# Mutating a minibinder against 8-oxo-dGTP diphosphatase

The target is 8-oxo-dGTP diphosphatase from Bacillales.

Target sequence: MTAVINKNGYEFLECIPLNEHEVKNYEPLAGSYAVVRFGAKYLICFNTWRKQWELPAGGRDDEETAKECAIRELFEETAQVVHDMDFKGLLKVRKPDGAIKFNPIYFADLEYIVPFKENNETDKICSGI

Starting binder: MLTIEEAIKKLESQPDKPGRLIIKKIDKDGEEEIATIPYKTKEMAILNLLIRYPDLLGYIEDGEYEYTVQVKIVDEDEENN

Structure prediction before any mutation:
């Protein structure tokens, strides 16, 4: 099965459905994705530096858990505040140097989203698909 | 065959059931099937489309320098053995 390589040379090999307690069997863990559904649409952000649409995501700070990372990155990039998210599994990724990493995937279903403030410091523009 | 956006909308609007996604890359040289992605729930199908094809919404309108991705949804009910 052929994987898709993004414009930066990353291959997105597989979405692995897992129970959260199984995550310890996968190393290294990289940053978390935050997938938000609202009104049968999905929250994505346009990254003006990379010139592409992206899911909210980023690396863990300090001692935070993968779930805390997803919640924080969602807030930082989209202004959306959630208090919990559902773990859905891992994205298996081959980096350009050939190394494998695993990105946790978190999900929240929201009835509505709050508006994105124009004076936010982010380079991203949030939209729904 | 559907765009990724069209495929997500179709999956959202249909009953939750297993199936598979057939992913094709289309460029100036033609059409190539690059993946078949089985799924047990429509949620996992949608997640695959959102996460594994991060450029789905990032192609510029003058995409003569890029390829496109098309999706066929094959539900388990409609599958021939």
């Amino acid at each position: 099965m052929t994987a898709v390589i993004n414009k930066n040379g990353y291959e997105f090999l597989e979405c692995i459905p897992l129970n959260e307690h199984e995550v310890k069997n996968y190393e290294p863990l990289a940053g978390s994705y935050a997938v938000v559904r609202f009104g049968a649409k999905y929250l994505i952000c346009f990254n003006t530096w990379r010139k592409q649409w992206e899911l909210p995501a980023g690396g863990r700070d300090d001692e935070e858990t993968a779930k805390e990372c997803a919640i924080r990155e969602l807030f930082e990039e989209t202004a959306q505040v959630v208090h919990d998210m559902d773990f859905k599994g891992l994205l298996k990724v081959r980096k350009p140097d050939g190394a494998i990493k695993f990105n946790p995937i978190y999900f929240a279903d929201l009835e509505y989203i709050v508006p994105f403030k124009e004076n936010n410091e982010t380079d991203k523009i949030c939209s729904g698909i | 065959m559907l765009t990724i956006e069209e495929a997500i909308k179709k999956l959202e609007s249909q009953p939750d059931k297993p199936g598979r996604l057939i992913i094709k890359k289309i460029d100036k040289d033609g059409e190539e099937e690059i993946a078949t992605i089985p799924y047990k729930t429509k949620e996992m199908a949608i997640l695959n489309l959102l996460i594994r094809y991060p450029d789905l919404l990032g192609y510029i309108e003058d995409g003569e320098y890029e390829y496109t991705v098309q999706v066929k949804i094959v539900d388990e009910d409609e599958e021939n053995n």

All structures and effects here are computational, so a prediction rather than an experiment decided each outcome.

## Step 1: L to F at position 56

This mutation was predicted to stabilize the complex. In the binder's second helix, L56 had made no consistent contact, whereas F56 reached the target's V4. The larger aromatic side chain probably covered nonpolar surface that leucine could not. The mutant became the baseline.

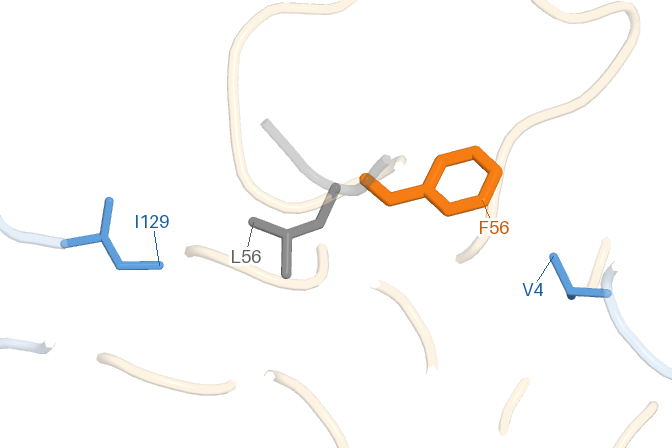
L to F at position 56 near target V4 and I129, with the old side chain gray, the new one orange and target residues blue. Only one of the repeated predictions is pictured each time, with dashes for its possible hydrogen bonds; the discussion ignores those that don't recur across predictions.

## Step 2: D to L at position 55

The change was predicted to destabilize the complex and was dropped. D55, also in the second helix, had rested against target N6 and hydrogen-bonded to the backbone of target K7. Leucine touched target Q52 instead. Its side chain cannot form hydrogen bonds, which may explain the loss.

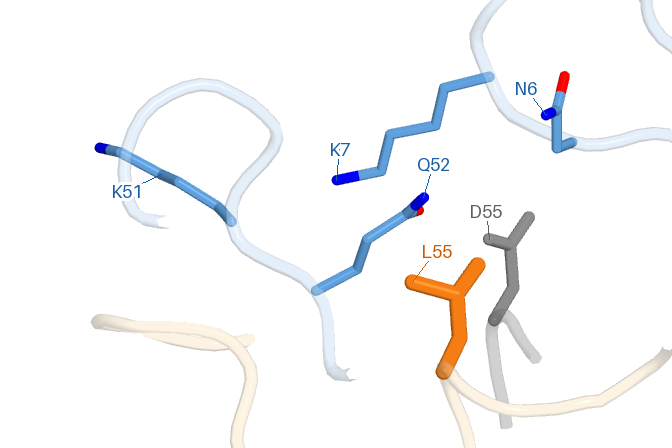
D to L at position 55, with target N6, K7, K51 and Q52.

## Step 3: I to Y at position 46 and Y to M at position 65

Predicted stability was essentially unchanged, and the baseline stayed. I46 in the second helix had leaned on target Y42, which the tyrosine only grazed. In a binder loop, methionine gave up Y65's faint contact with target K7. The binder shifted, and new contacts with target I129 and V4 may have offset the losses.

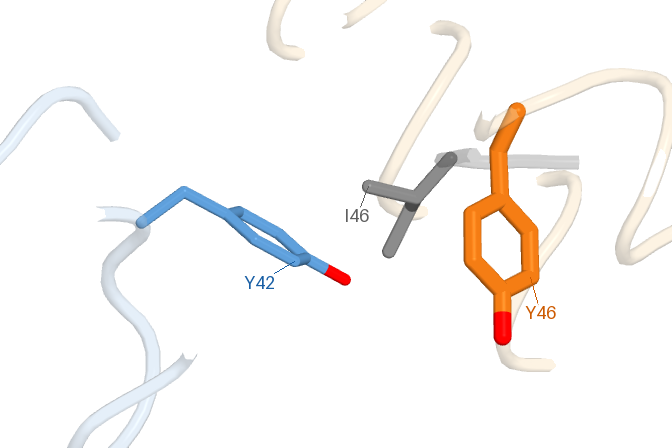
I to Y at position 46, with target Y42.

## Step 4: N to M at position 48

A less stable complex was predicted, so asparagine stayed. N48 in the second helix had touched target C15, and methionine reached target E14 and L91 too. However, the binder moved and lost contacts elsewhere, including those with target A40 and V4. The longer side chain may have gained neighbors at the expense of overall fit.

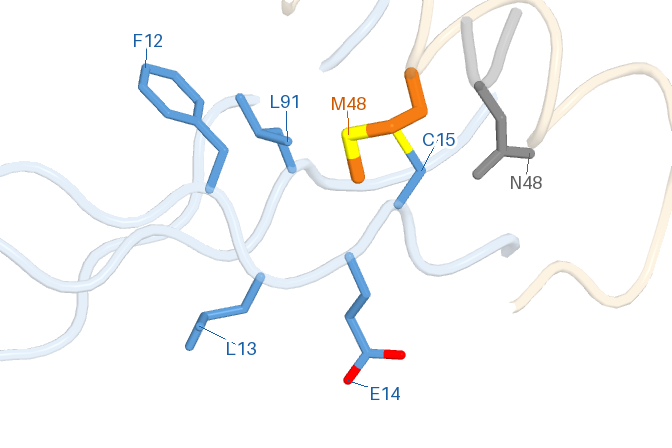
N to M at position 48, with target F12, L13, E14, C15 and L91.

## Step 5: R to E at position 52 and Y to H at position 67

Together these were predicted to destabilize the complex, and neither was kept. R52 in the second helix had hydrogen-bonded to the backbone of target F12 and L13. Glutamate, unable to donate such bonds, merely touched F12, and the binder shifted. Histidine lost loop residue Y67's marginal contacts with target V4 and I5. Losing the arginine was plausibly the greater cost, though it was not isolated.

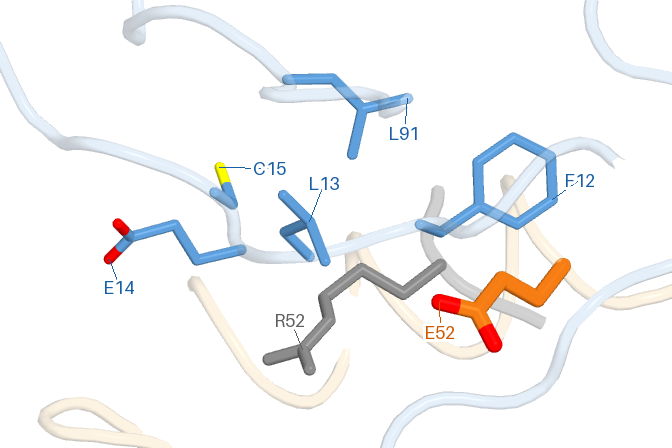
R to E at position 52, with target F12, L13, E14, C15 and L91.

## Step 6: I to E at position 8 and E to R at position 64

The pair was set aside, with the complex predicted to be less stable. In the first helix, E8 replaced isoleucine's nonpolar contact with target Y42 by a hydrogen bond and added a salt bridge to target R37. Yet binder E12 lost those same interactions as the binder moved, so they had only changed hands. The charge reversal at loop position 64 also removed a salt bridge to target K7.

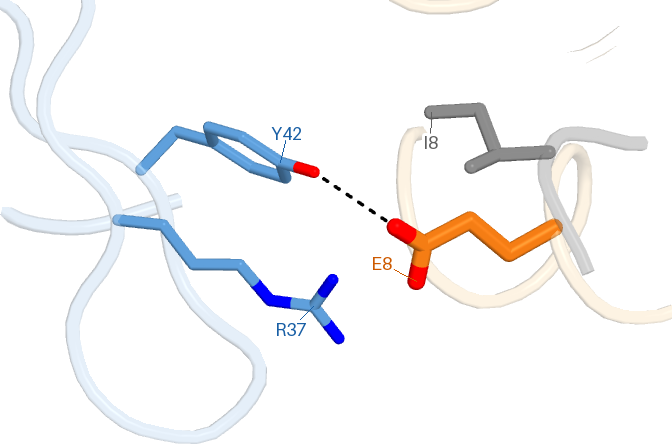
I to E at position 8, with target R37 and Y42 and the old binder overlaid on the new pose.

## Step 7: T to V at position 36 and P to V at position 54

These mutations were predicted to stabilize the complex and formed the new baseline. V36, in the second strand, brushed target M1, where threonine had made no lasting contact. In the second helix, P54 had touched target F12, while V54 met target W53. The binder resettled, bringing its M44 against target C15 and P17. Replacing a rigid proline may have allowed this, but neither mutation was tested alone.

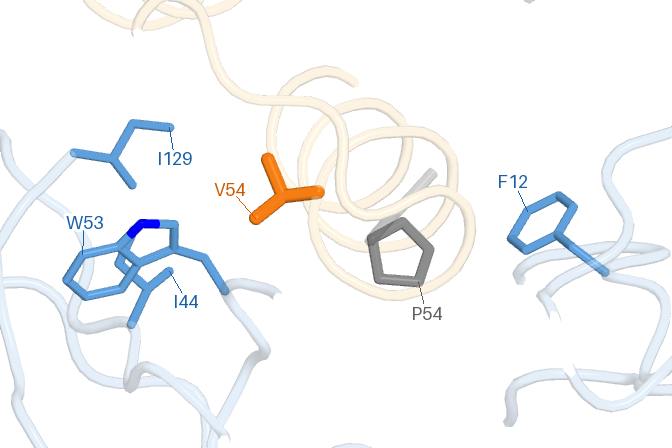
P to V at position 54, with target F12, I44, W53 and I129.

## Step 8: I to E at position 60

This substitution was predicted to destabilize the complex and was discarded. Loop residue I60 had lain against target W53 and I129, whereas glutamate scarcely reached W53. Binder Y59 picked up both contacts, apparently without making up the loss. A charged side chain seemed poorly suited to this hydrophobic patch.

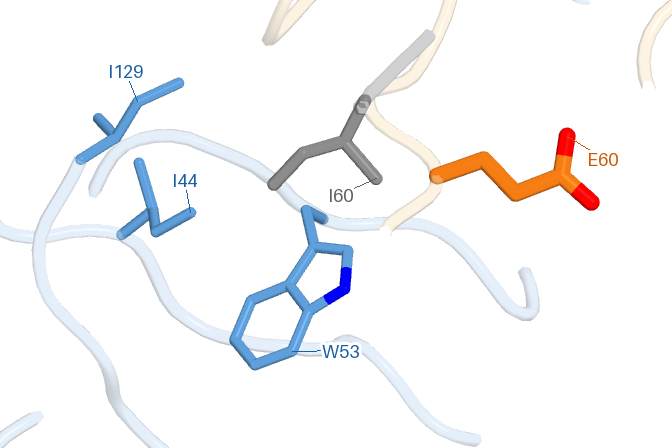
I to E at position 60, with target I44, W53 and I129.

## Step 9: E to L at position 32 and I to L at position 34

Predicted stability fell, leaving the baseline in place. Both positions lie in the second strand. L34 kept the backbone hydrogen bond to target T2 but lost isoleucine's packing against it, and L32 lost glutamate's slight touch on the same residue. Isoleucine's β-branched shape favors strands, which could account for part of the effect.

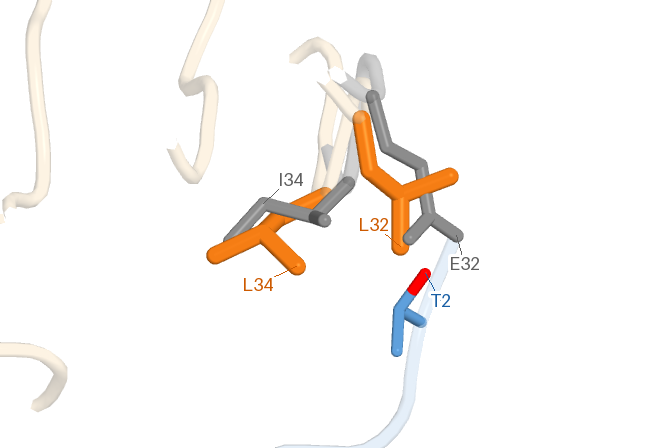
E to L at position 32 and I to L at position 34, with target T2.

## Step 10: E to L at position 12

Leucine was predicted to stabilize the complex and joined the baseline. E12 in the first helix had formed a salt bridge with target R37 and a hydrogen bond with target Y42. L12 gave up both and nestled against target R37 and A40. Exposed polar interactions compete with water, so nonpolar packing may have been worth more here.

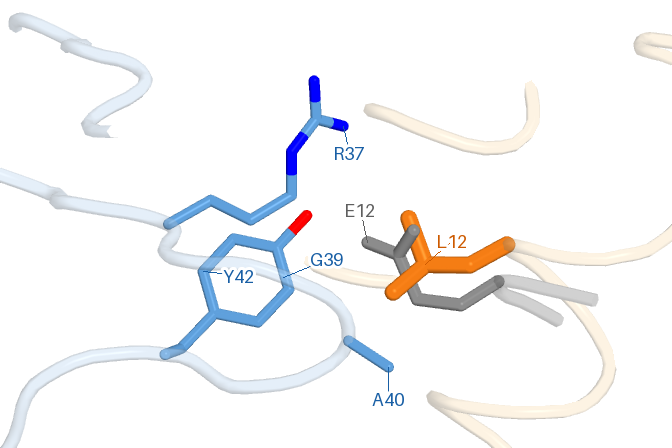
E to L at position 12, with target R37, G39, A40 and Y42.

## Step 11: E to Y at position 5 and I to Y at position 51

This combination was predicted to destabilize the complex severely and was abandoned. Position 5, in the first helix, only skimmed target I129 before and after. In the second helix, I51 had sat against target F12 and L91, while Y51 met target C15, L91 and I105. The binder shifted and lost its backbone bond to target T2. Crowding by the ring at position 51 is a likely, though unisolated, cause.

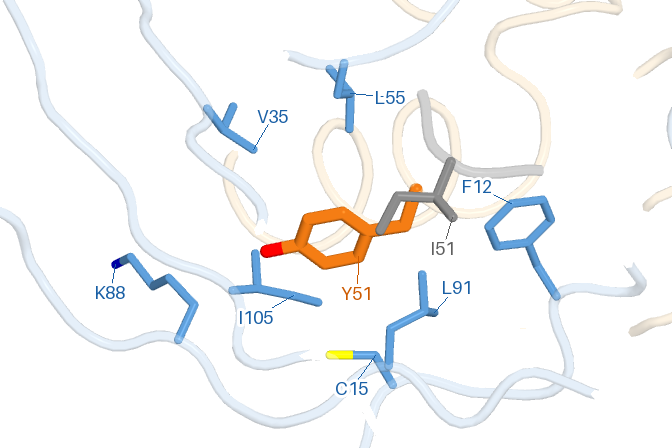
I to Y at position 51, with target F12, C15, V35, L55, K88, L91 and I105.

## Step 12: R to L at position 52 and I to E at position 60

The prediction was a destabilized complex, so neither was retained. L52 kept arginine's contact with target F12 and added target V4, but E60 again had little hold on target W53. The backbone bond to target T2 also disappeared. Since glutamate at position 60 had been unfavorable alone, this step revealed little about the leucine.

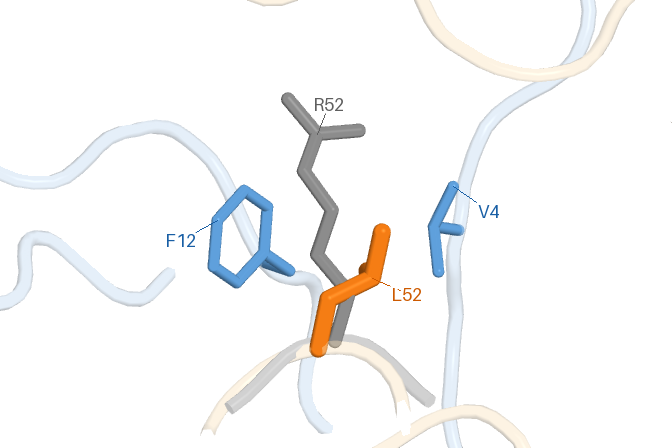
R to L at position 52, with target V4 and F12.

## Step 13: D to N at position 55

Even this conservative mutation was predicted to destabilize the complex, and aspartate stayed. In this baseline, D55 hydrogen-bonded to target Y33 and the backbone of target L55, and made a backbone bond with target Q52. Asparagine bonded instead to target N6 and the backbone of target W53 as the binder shifted. That suggests the site needed a carboxylate, with two accepting oxygens, beyond simple polarity.

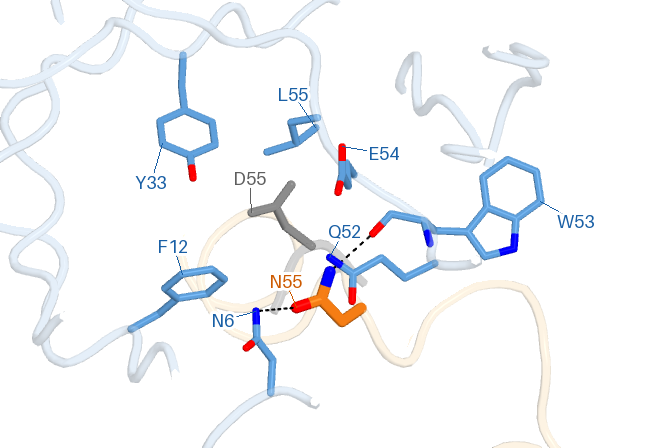
D to N at position 55, with target N6, F12, Y33, Q52, W53, E54 and L55.

## Step 14: R to L at position 52 and D to N at position 55

A large destabilization was predicted, and the baseline held. N55 kept the bond to the backbone of target L55 but lost target Y33. L52 again touched target V4 and F12, while binder I34 came away from target T2. The drop exceeded that for asparagine alone, suggesting that arginine contributed more than its contact with F12 implied.

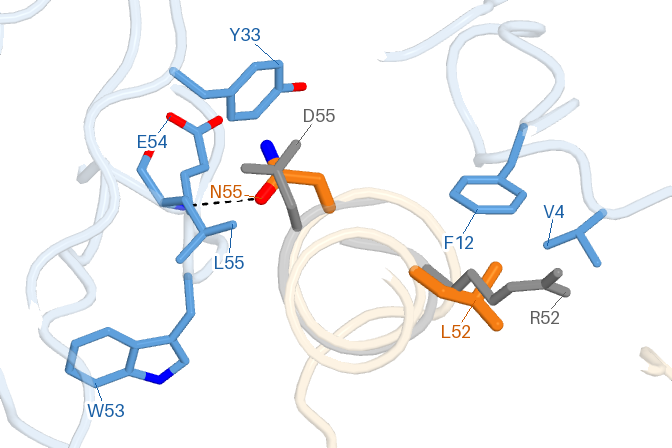
R to L at position 52 and D to N at position 55, with target V4, F12, Y33, W53, E54 and L55.

## Step 15: D to N at position 55 and I to E at position 60

These two were predicted to destabilize the complex, as each had separately, and were not adopted. Of aspartate's interactions, N55 retained only the bond to the backbone of target L55, and E60 lost steady contact with target W53. New contacts from binder L12 and V54 apparently did not compensate.

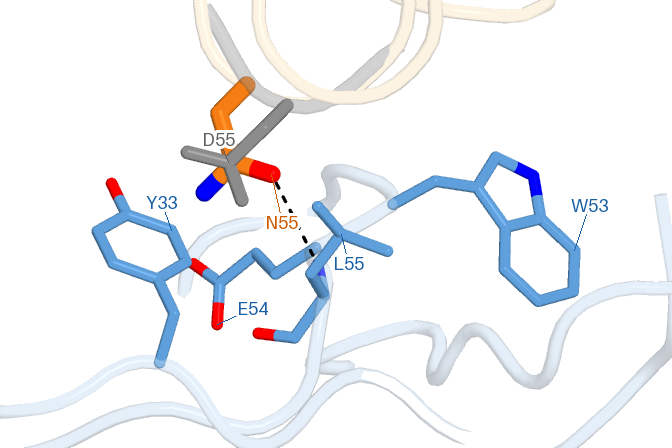
D to N at position 55, with target Y33, W53, E54 and L55.

## Step 16: L to K at position 12 and I to V at position 46

The complex was predicted to lose stability, so both were left out. K12 hydrogen-bonded to the backbone of target G39 and still touched target A40, but lost leucine's contact with target R37, perhaps through charge repulsion. The smaller V46 still met target Y42. Their separate effects remained unknown.

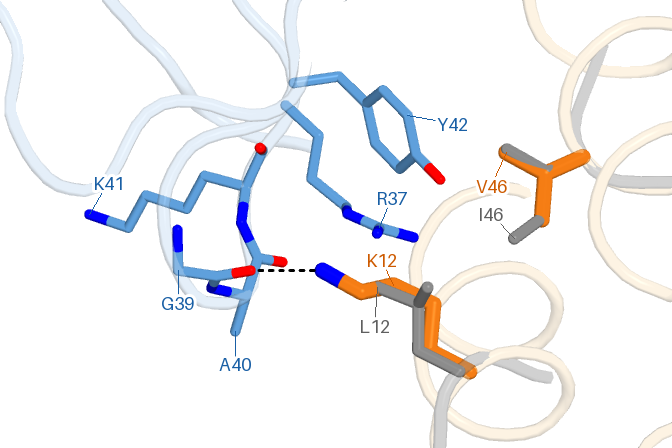
L to K at position 12 and I to V at position 46, with target R37, G39, A40, K41 and Y42.

## The resulting design

The best design was the baseline from step 10, carrying E to L at position 12, T to V at position 36, P to V at position 54 and L to F at position 56. Its complex was predicted to be far more stable than the starting one, with a confidently modelled interface.

Final binder: MLTIEEAIKKLLSQPDKPGRLIIKKIDKDGEEEIAVIPYKTKEMAILNLLIRYVDFLGYIEDGEYEYTVQVKIVDEDEENN

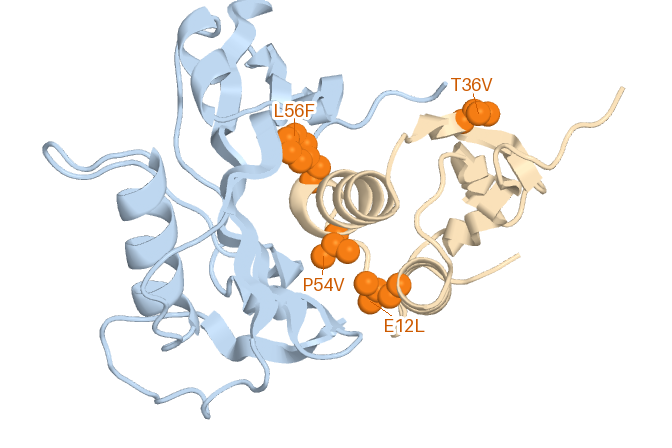
The final complex, with the target pale blue, the binder pale orange and the mutated side chains as orange spheres.

## What this target wants from a binder

The predictions favored a largely hydrophobic second helix. Aromatic F56 ended up among target V4, N6, Y10, E11, F12, L91 and V93. Aliphatic L47, L50 and I51 covered target V35, I105, Y42, L55, F12 and L91 between them, while V54 and loop residue I60 met target W53. Outside that helix, leucine was preferred at position 12, beside target R37 and A40, and I34 held the binder's strand against target T2.

Among polar residues, the predictions favored keeping aspartate at position 55 for target Y33 and the nearby backbone, asparagine at 48 and probably arginine at 52. Binder E43 also formed a salt bridge with target K88, though it was never mutated.

The predictions argued against leucine or asparagine at position 55, glutamate at 60 and methionine at 48. Tyrosine at 51 and lysine at 12 also looked unfavorable, but appeared only alongside other mutations.